A binder for the DUF4176 domain-containing protein from Eubacteriales faces a chemically mixed site. Exposed backbone offers hydrogen bonds, aromatic and aliphatic side chains offer nonpolar surface, and numerous carboxylates lie among them. The problem is to cover the nonpolar parts without stripping water from polar groups that then find no partner.

The target sequence is: MENQFLPIGTVVRLKESTADVMIAGYLPINPSQPNYVWDYSGFKYPIGYVDNNEVYCFDGEQIEEIQAIGYQDKEQLAFAAELEEMAEEVRIEAQMDDVEYPDETEEEEK

The starting design, a 91-residue minibinder, is: RPPQRISNDKPGSVQVMFIYRGGDGRPYLAIEYIDKRGRPVFYAVLIEDVDEEEIAEELERNLSPEEAEKAREALRIQVRIVERLLRVRRR

This is the structural model for those sequences.
């Protein structure tokens, strides 16, 4: 059984990077780009969190390699399932908007 | 989308808003910001206790006006995420 959302403490290497990142949070938003919700936030491994530490925001598609999967207790598995169900609900609701979308011809215009 | 690295050095601004599991196993909305005096703050609220107006007041009090405007937009989106997550959990 594969969860879409990896557990806290998972260490990954990102594409185009030689550094590892430890997952620490979910669904981060950078206020400078508030309309984009990432999958994960994390800290550079092995440094972790320090006062002036850097936060990395990234999507699952940017994971090149999983170095270690974090501890998955029953509560983590349940939380990951809730996150995945919420993500599916958001996608379905975007498709079921009652506001008529009278014209999405910009991609059909050829 | 390429990963984004956020460095911590701008007084009166929010660095990031996110969801995490606290030490009690429960989910929180977290906001990491730097106040006007340059002090880093980790502001966290249980998702079931999130109140957009209350959080917006915290941000307006501690951020520069321009950064507070950006933070309010990000907050609105995070509150929507929290509301959806709460609906899923109540099933």
């Amino acid at each position: 059984m594969e969860n879409q959302f990896l557990p806290i403490g998972t260490v990954v290497r990102l594409k185009e990077s030689t550094a590892d990142v430890m997952i620490a949070g979910y669904l981060p938003i950078n206020p400078s780009q508030p309309n984009y919700v990432w999958d994960y936030s994390g800290f550079k491994y092995p440094i972790g969190y320090v006062d002036n530490n850097e936060v990395y925001c990234f999507d699952g598609e940017q994971i090149e390699e999983i170095q270690a999967i974090g501890y998955q207790d029953k509560e983590q598995l349940a939380f990951a399932a809730e996150l995945e169900e919420m993500a599916e609900e958001v996608r379905i609701e975007a498709q079921m908007d009652d506001v008529e979308y009278p014209d999405e011809t910009e991609e059909e215009e050829k | 989308r390429p990963p984004q690295r956020i460095s911590n050095d701008k007084p009166g601004s929010v660095q990031v808003m996110f969801i995490y599991r606290g030490g009690d196993g429960r989910p929180y909305l977290a906001i990491e910001y730097i106040d006007k005096r340059g002090r880093p703050v980790f502001y966290a609220v249980l998702i079931e206790d999130v109140d957009e107006e209350e959080i917006a007041e915290e941000l307006e009090r501690n951020l520069s006006p321009e950064e507070a405007e950006k933070a309010r937009e990000a907050l609105r989106i995070q509150v929507r995420i929290v509301e959806r997550l709460l609906r899923v959990r109540r099933r």

All structures and effects described here are computed predictions, not measurements. Each mutant carries one edit to the binder and is compared with the current lead, initially the starting design.

## Mutant 1: position 20

The edit p.Tyr20Met replaces a tyrosine in the binder's second strand that only grazes target Ala24 and Gly25. The predicted verdict is improved binding, and this mutant becomes the current lead. Met20 merely brushes target Ala24, while binder Leu85 gains contact with target Phe79. A flexible side chain may fit more easily than a rigid ring, but the local contacts do not explain the gain.

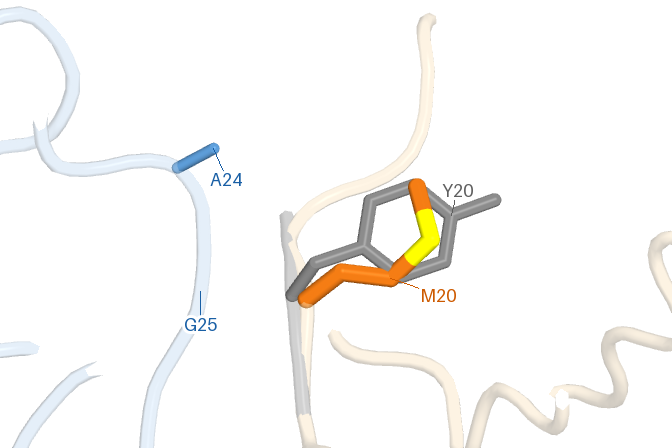
The p.Tyr20Met site with target Ala24 and Gly25, showing the old side chain in gray, the new one in orange and target residues in blue. Here and below, any dashes link polar atoms that lie close in one sampled model; the text counts only contacts that most of the models share.

## Mutant 2: position 1

In p.Arg1Met, the binder's first residue, which rests against target Tyr36, loses its charged side chain. In predicted binding, the variant is unchanged. Met1 lies against target Tyr36 and Trp38, and binder Leu85 leaves target Phe79. The aromatic patch seems to accept either long side chain.

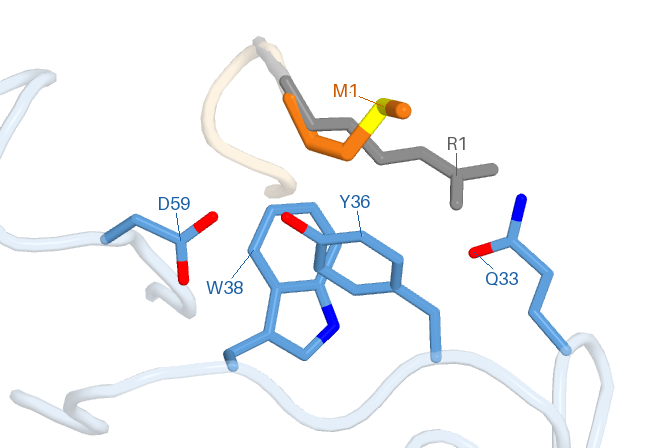
The p.Arg1Met site with target Gln33, Tyr36, Trp38 and Asp59.

## Mutant 3: position 5

Binder Arg5, in the first strand, lies against target Glu54 and Tyr56 and forms a salt bridge with the former. Carrying p.Arg5Lys, the binder is expected to bind no differently from the current lead. Lys5 keeps the packing but loses the salt bridge, which suggests that this ion pair contributes little.

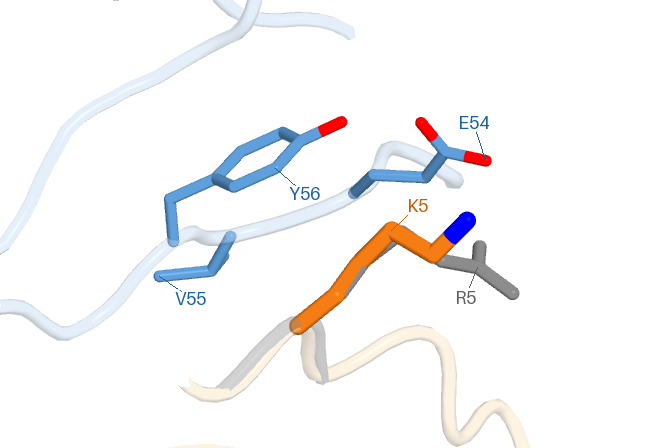
The p.Arg5Lys site with target Glu54, Val55 and Tyr56.

## Mutant 4: position 21

Arg21, in the binder's second strand, forms salt bridges with target Asp73 and Glu75, hydrogen-bonds to Gln76 and packs against Glu75, Gln76 and Phe79. Introducing p.Arg21Phe decreases the predicted affinity. Phe21 retains the packing but none of the polar bonds. The likely cost is that a ring cannot compensate the carboxylates beside it, as a guanidinium group does.

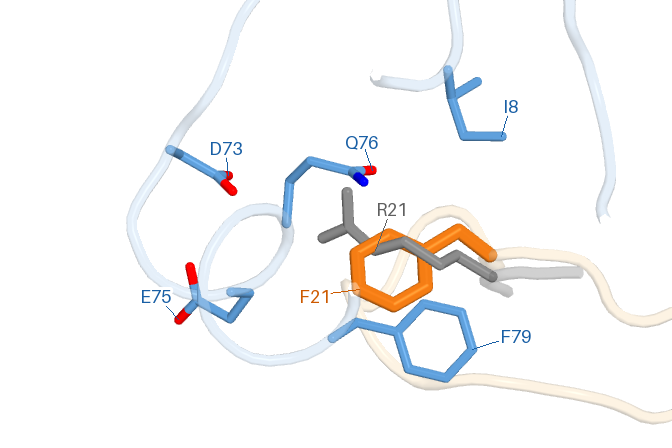
The p.Arg21Phe site with target Ile8, Asp73, Glu75, Gln76 and Phe79.

## Mutant 5: position 7

The edit p.Ser7Ala removes the hydroxyl from a binder loop residue that just reaches target Glu54. With it in place, modelled binding is about the same as for the current lead. Ala7 settles against target Glu54, so the hydroxyl appears dispensable.

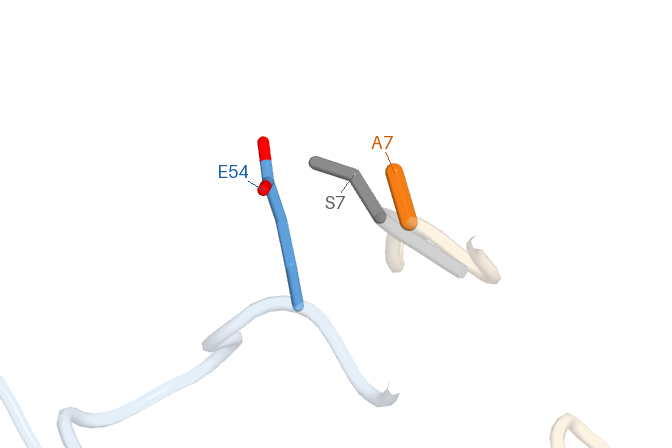
The p.Ser7Ala site with target Glu54.

## Mutant 6: position 15

Gln15, in the binder's second strand, skims target Asn30, Pro31 and Asn53. Taken on its own, p.Gln15Asn appears neutral for computed binding. The shorter amide still skims target Asn30 and Pro31, and there was probably little interaction to lose.

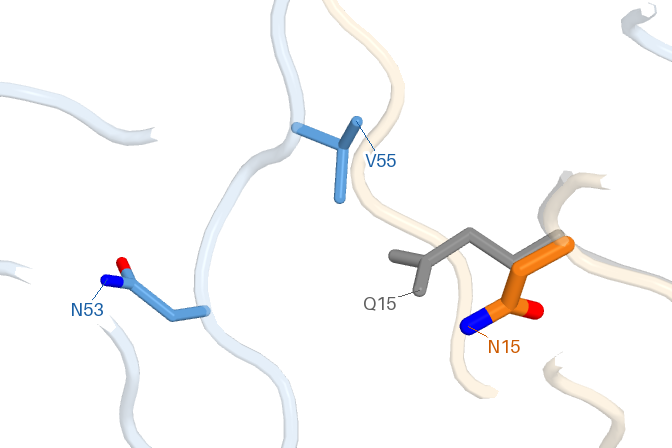
The p.Gln15Asn site with target Asn53 and Val55.

## Mutant 7: position 78

Gln78, in the binder's second helix, hydrogen-bonds to the backbone of target Leu27 and leans on Ile29. The predicted verdict on p.Gln78Met is unchanged binding. Met78 preserves the contact with target Ile29 but gives up the hydrogen bond, while binder Gln15 gains one to the backbone of target Asn53. Packing may suffice here, or the changes may offset each other.

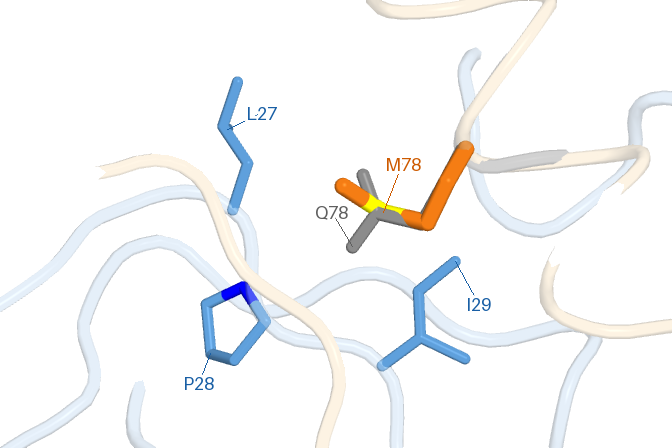
The p.Gln78Met site with target Leu27, Pro28 and Ile29.

## Mutant 8: position 27

The edit p.Pro27Met alters a proline in the binder's third strand that sits against target Phe79. In predicted binding, the variant is impaired. Met27 reaches both Phe79 and Glu82 of the target, but binder Ile81, Leu85 and Arg89 lose their packing with target Met86, Phe79 and Glu82, respectively. The longer side chain may crowd the meeting of the two helices, and the loss of proline's backbone restraint could also matter.

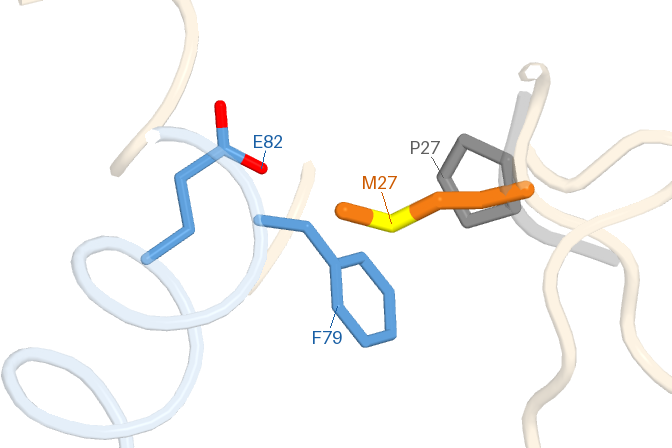
The p.Pro27Met site with target Phe79 and Glu82.

## Mutant 9: position 7

The edit p.Ser7Asp puts a negative charge on the binder loop where serine grazes target Glu54. Carrying it, the binder is predicted to bind much as the current lead does. Asp7 makes only slight contact with target Asn53, and may avoid repulsion by staying clear of the glutamate.

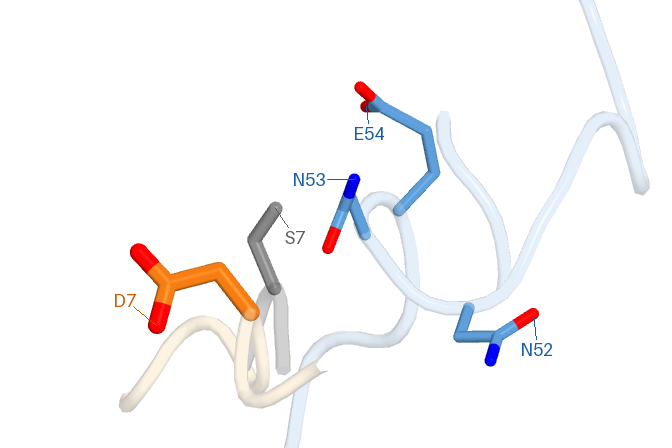
The p.Ser7Asp site with target Asn52, Asn53 and Glu54.

## Mutant 10: position 1

The edit p.Arg1Ser shortens the binder's terminal residue, which lies on target Tyr36. Introducing it leaves the computed affinity unchanged. Ser1 touches target Tyr36 and Trp38 and hydrogen-bonds to Tyr36 through its own backbone. Since arginine, methionine and serine perform alike, neither length nor charge seems important here.

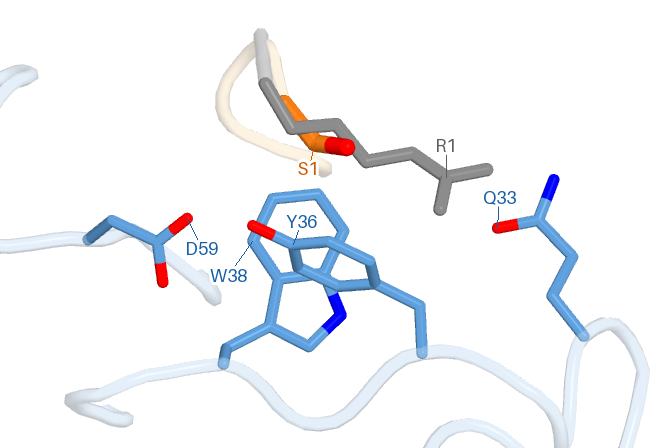
The p.Arg1Ser site with target Gln33, Tyr36, Trp38 and Asp59.

## Mutant 11: position 5

The edit p.Arg5Gln neutralizes the binder residue that pairs with target Glu54 and rests on Tyr56. With it in place, predicted binding matches that of the current lead. Gln5 keeps only the contact with target Tyr56. As with lysine, the salt bridge seems expendable, perhaps because water competes for it.

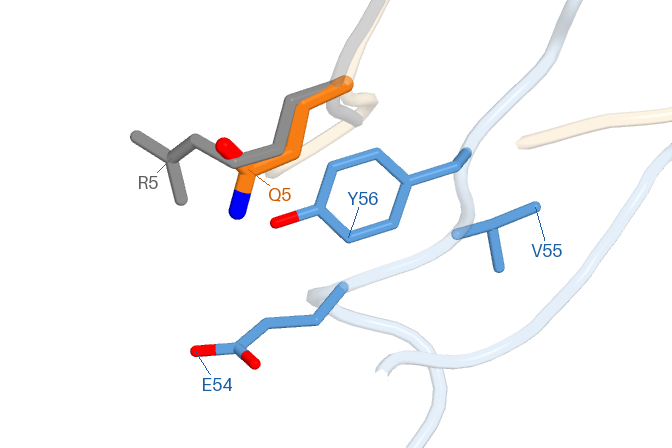
The p.Arg5Gln site with target Glu54, Val55 and Tyr56.

## Mutant 12: position 81

Ile81, in the binder's second helix, nestles against target Val37 and Met86. Taken on its own, p.Ile81Lys appears to disfavor binding strongly in the prediction. Lys81 makes only marginal contact with either residue. The probable penalty is twofold: close hydrophobic packing is lost, and a charge enters nonpolar surroundings.

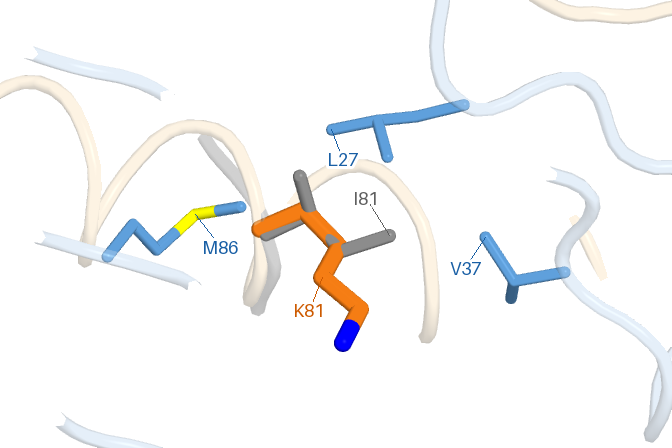
The p.Ile81Lys site with target Leu27, Val37 and Met86.

## Mutant 13: position 32

Glu32, in the binder's third strand, lies in loose contact with target Phe43, Tyr49 and Val55. The predicted verdict on p.Glu32Leu is improved binding, and this mutant, which retains Met20, becomes the current lead. Leu32 packs against target Phe43. Elsewhere, binder Ile6 gains packing with target Val55, and binder Gln15 touches and hydrogen-bonds to target Asn52. Leucine probably suits this hydrophobic patch because it spares the cost of dehydrating a carboxylate. Binder Leu85 loses target Phe79, so that contact seems inessential.

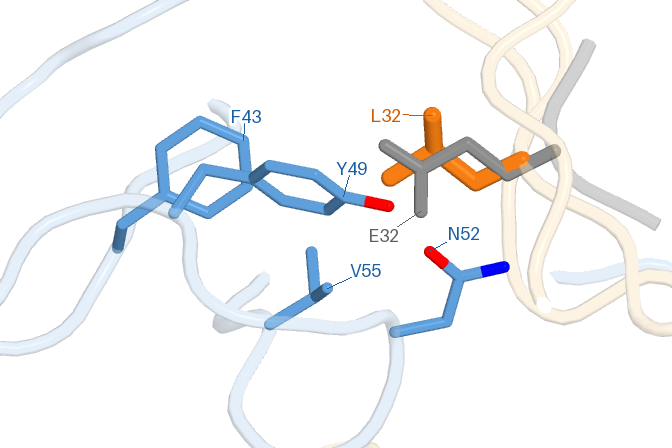
The p.Glu32Leu site with target Phe43, Tyr49, Asn52 and Val55.

## Mutant 14: position 7

In the current lead, binder Ser7 shares a backbone hydrogen bond with target Asn53. With p.Ser7Glu, predicted binding is unchanged. Glu7 has no persistent target contact, while binder Leu32 gains one with target Tyr49. Together with the alanine and aspartate mutants, this suggests a permissive loop position.

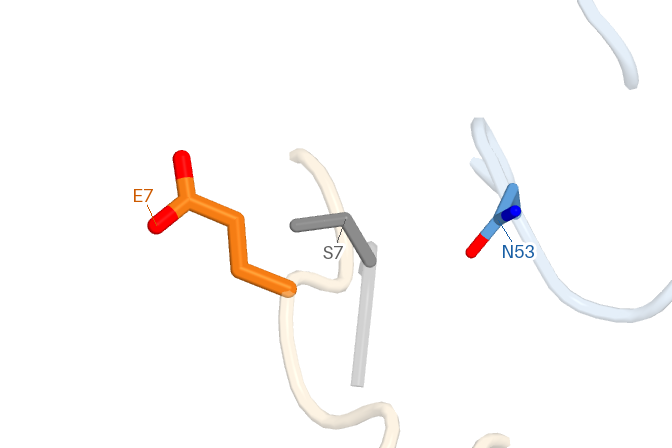
The p.Ser7Glu site with target Asn53.

## Mutant 15: position 87

Arg87, in the binder's second helix, only just reaches target Glu89 and Glu93. Carrying p.Arg87Lys, the binder is expected to bind about as well as the current lead. Lys87 finds no lasting partner, and binder Leu85 and Val88 lose contact with target Glu82 and Met86, respectively. These contacts near the helix end may be individually minor.

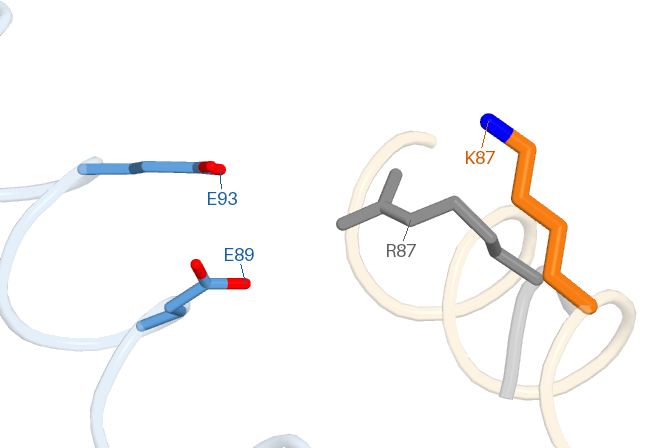
The p.Arg87Lys site with target Glu89 and Glu93.

## Mutant 16: position 8

Binder Asn8, in a loop, brushes target Asn52 and Asn53. Introducing p.Asn8Gln leaves the modelled affinity where it was. Gln8 brushes the same residues, so the extra methylene apparently finds nothing new to engage.

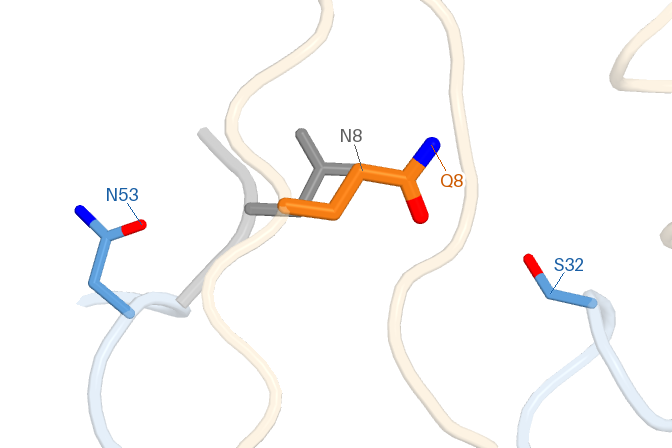
The p.Asn8Gln site with target Ser32 and Asn53.

## Mutant 17: position 80

Arg80, in the binder's second helix, rests against Glu108 in the target's acidic tail. With p.Arg80Gln in place, computed binding is about the same as for the current lead. Gln80 makes no stable target contact. The tail may be too mobile to provide an anchor.

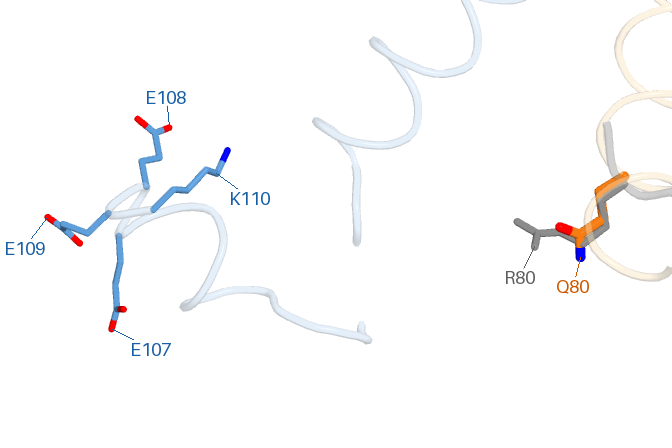
The p.Arg80Gln site with target Glu107, Glu108, Glu109 and Lys110.

## Mutant 18: position 80

The edit p.Arg80Lys keeps the positive charge on the binder residue that touches target Glu108. Taken on its own, it appears neutral for predicted binding. Lys80 lies against target Pro102 instead, again consistent with an adaptable tail that contributes little.

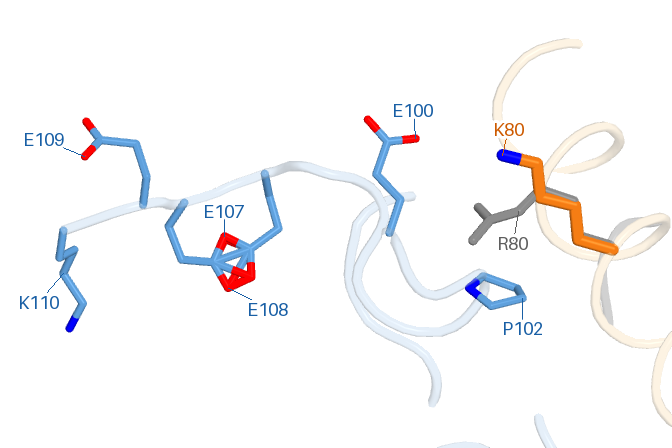
The p.Arg80Lys site with target Glu100, Pro102, Glu107, Glu108, Glu109 and Lys110.

## Mutant 19: position 14

Val14, in the binder's second strand, sits against target Pro31. The predicted verdict on p.Val14Ile is unchanged binding. Ile14 keeps that contact, while gains and losses elsewhere have no evident net effect. Either branched side chain seems adequate against the proline ring.

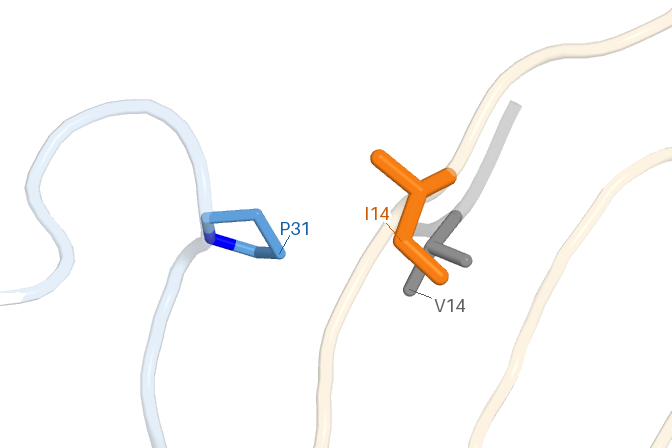
The p.Val14Ile site with target Pro31.

## What the target asks of a binder

The best design overall is mutant 13, p.Tyr20Met/p.Glu32Leu. It is predicted to bind better than the starting design, and its interface is modelled with confidence.

Its sequence is: RPPQRISNDKPGSVQVMFIMRGGDGRPYLAILYIDKRGRPVFYAVLIEDVDEEEIAEELERNLSPEEAEKAREALRIQVRIVERLLRVRRR

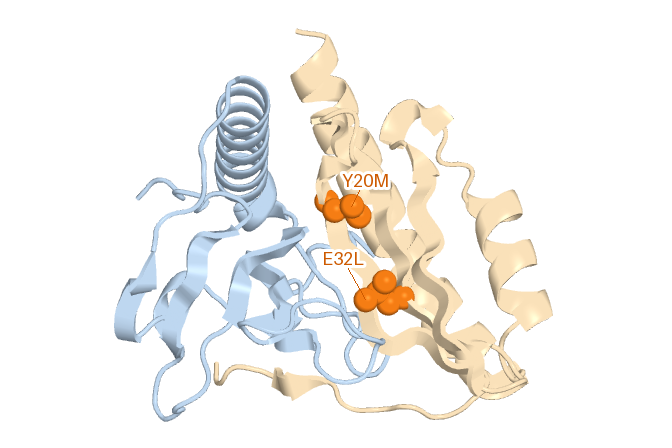
The final complex, with the target in pale blue, the binder in pale orange and the side chains changed by p.Tyr20Met/p.Glu32Leu as orange spheres.

The modelled interface is framed by backbone hydrogen bonds from binder Gln4, Ile6, Met17 and Ile19 to target Cys57, Val55, Ile29 and Tyr26, respectively, although no edit tests these positions.

Within that frame, the predictions favor hydrophobic side chains at binder position 81, where isoleucine meets target Leu27, Val37 and Met86, and at position 32, where leucine meets target Phe43. They favor arginine at binder position 21, beside target Asp73, Glu75 and Gln76, and compact proline at position 27, against target Phe79. Methionine is preferred to tyrosine at position 20, for reasons that remain unclear. Binder positions 1, 5, 7, 8, 14, 15, 78, 80 and 87 tolerate the replacements tried, with no predicted gain.

The predictions argue against placing charge on the hydrophobic patches faced by binder positions 32 and 81, trading the polar bonds of position 21 for an aromatic ring, or lengthening the side chain at position 27.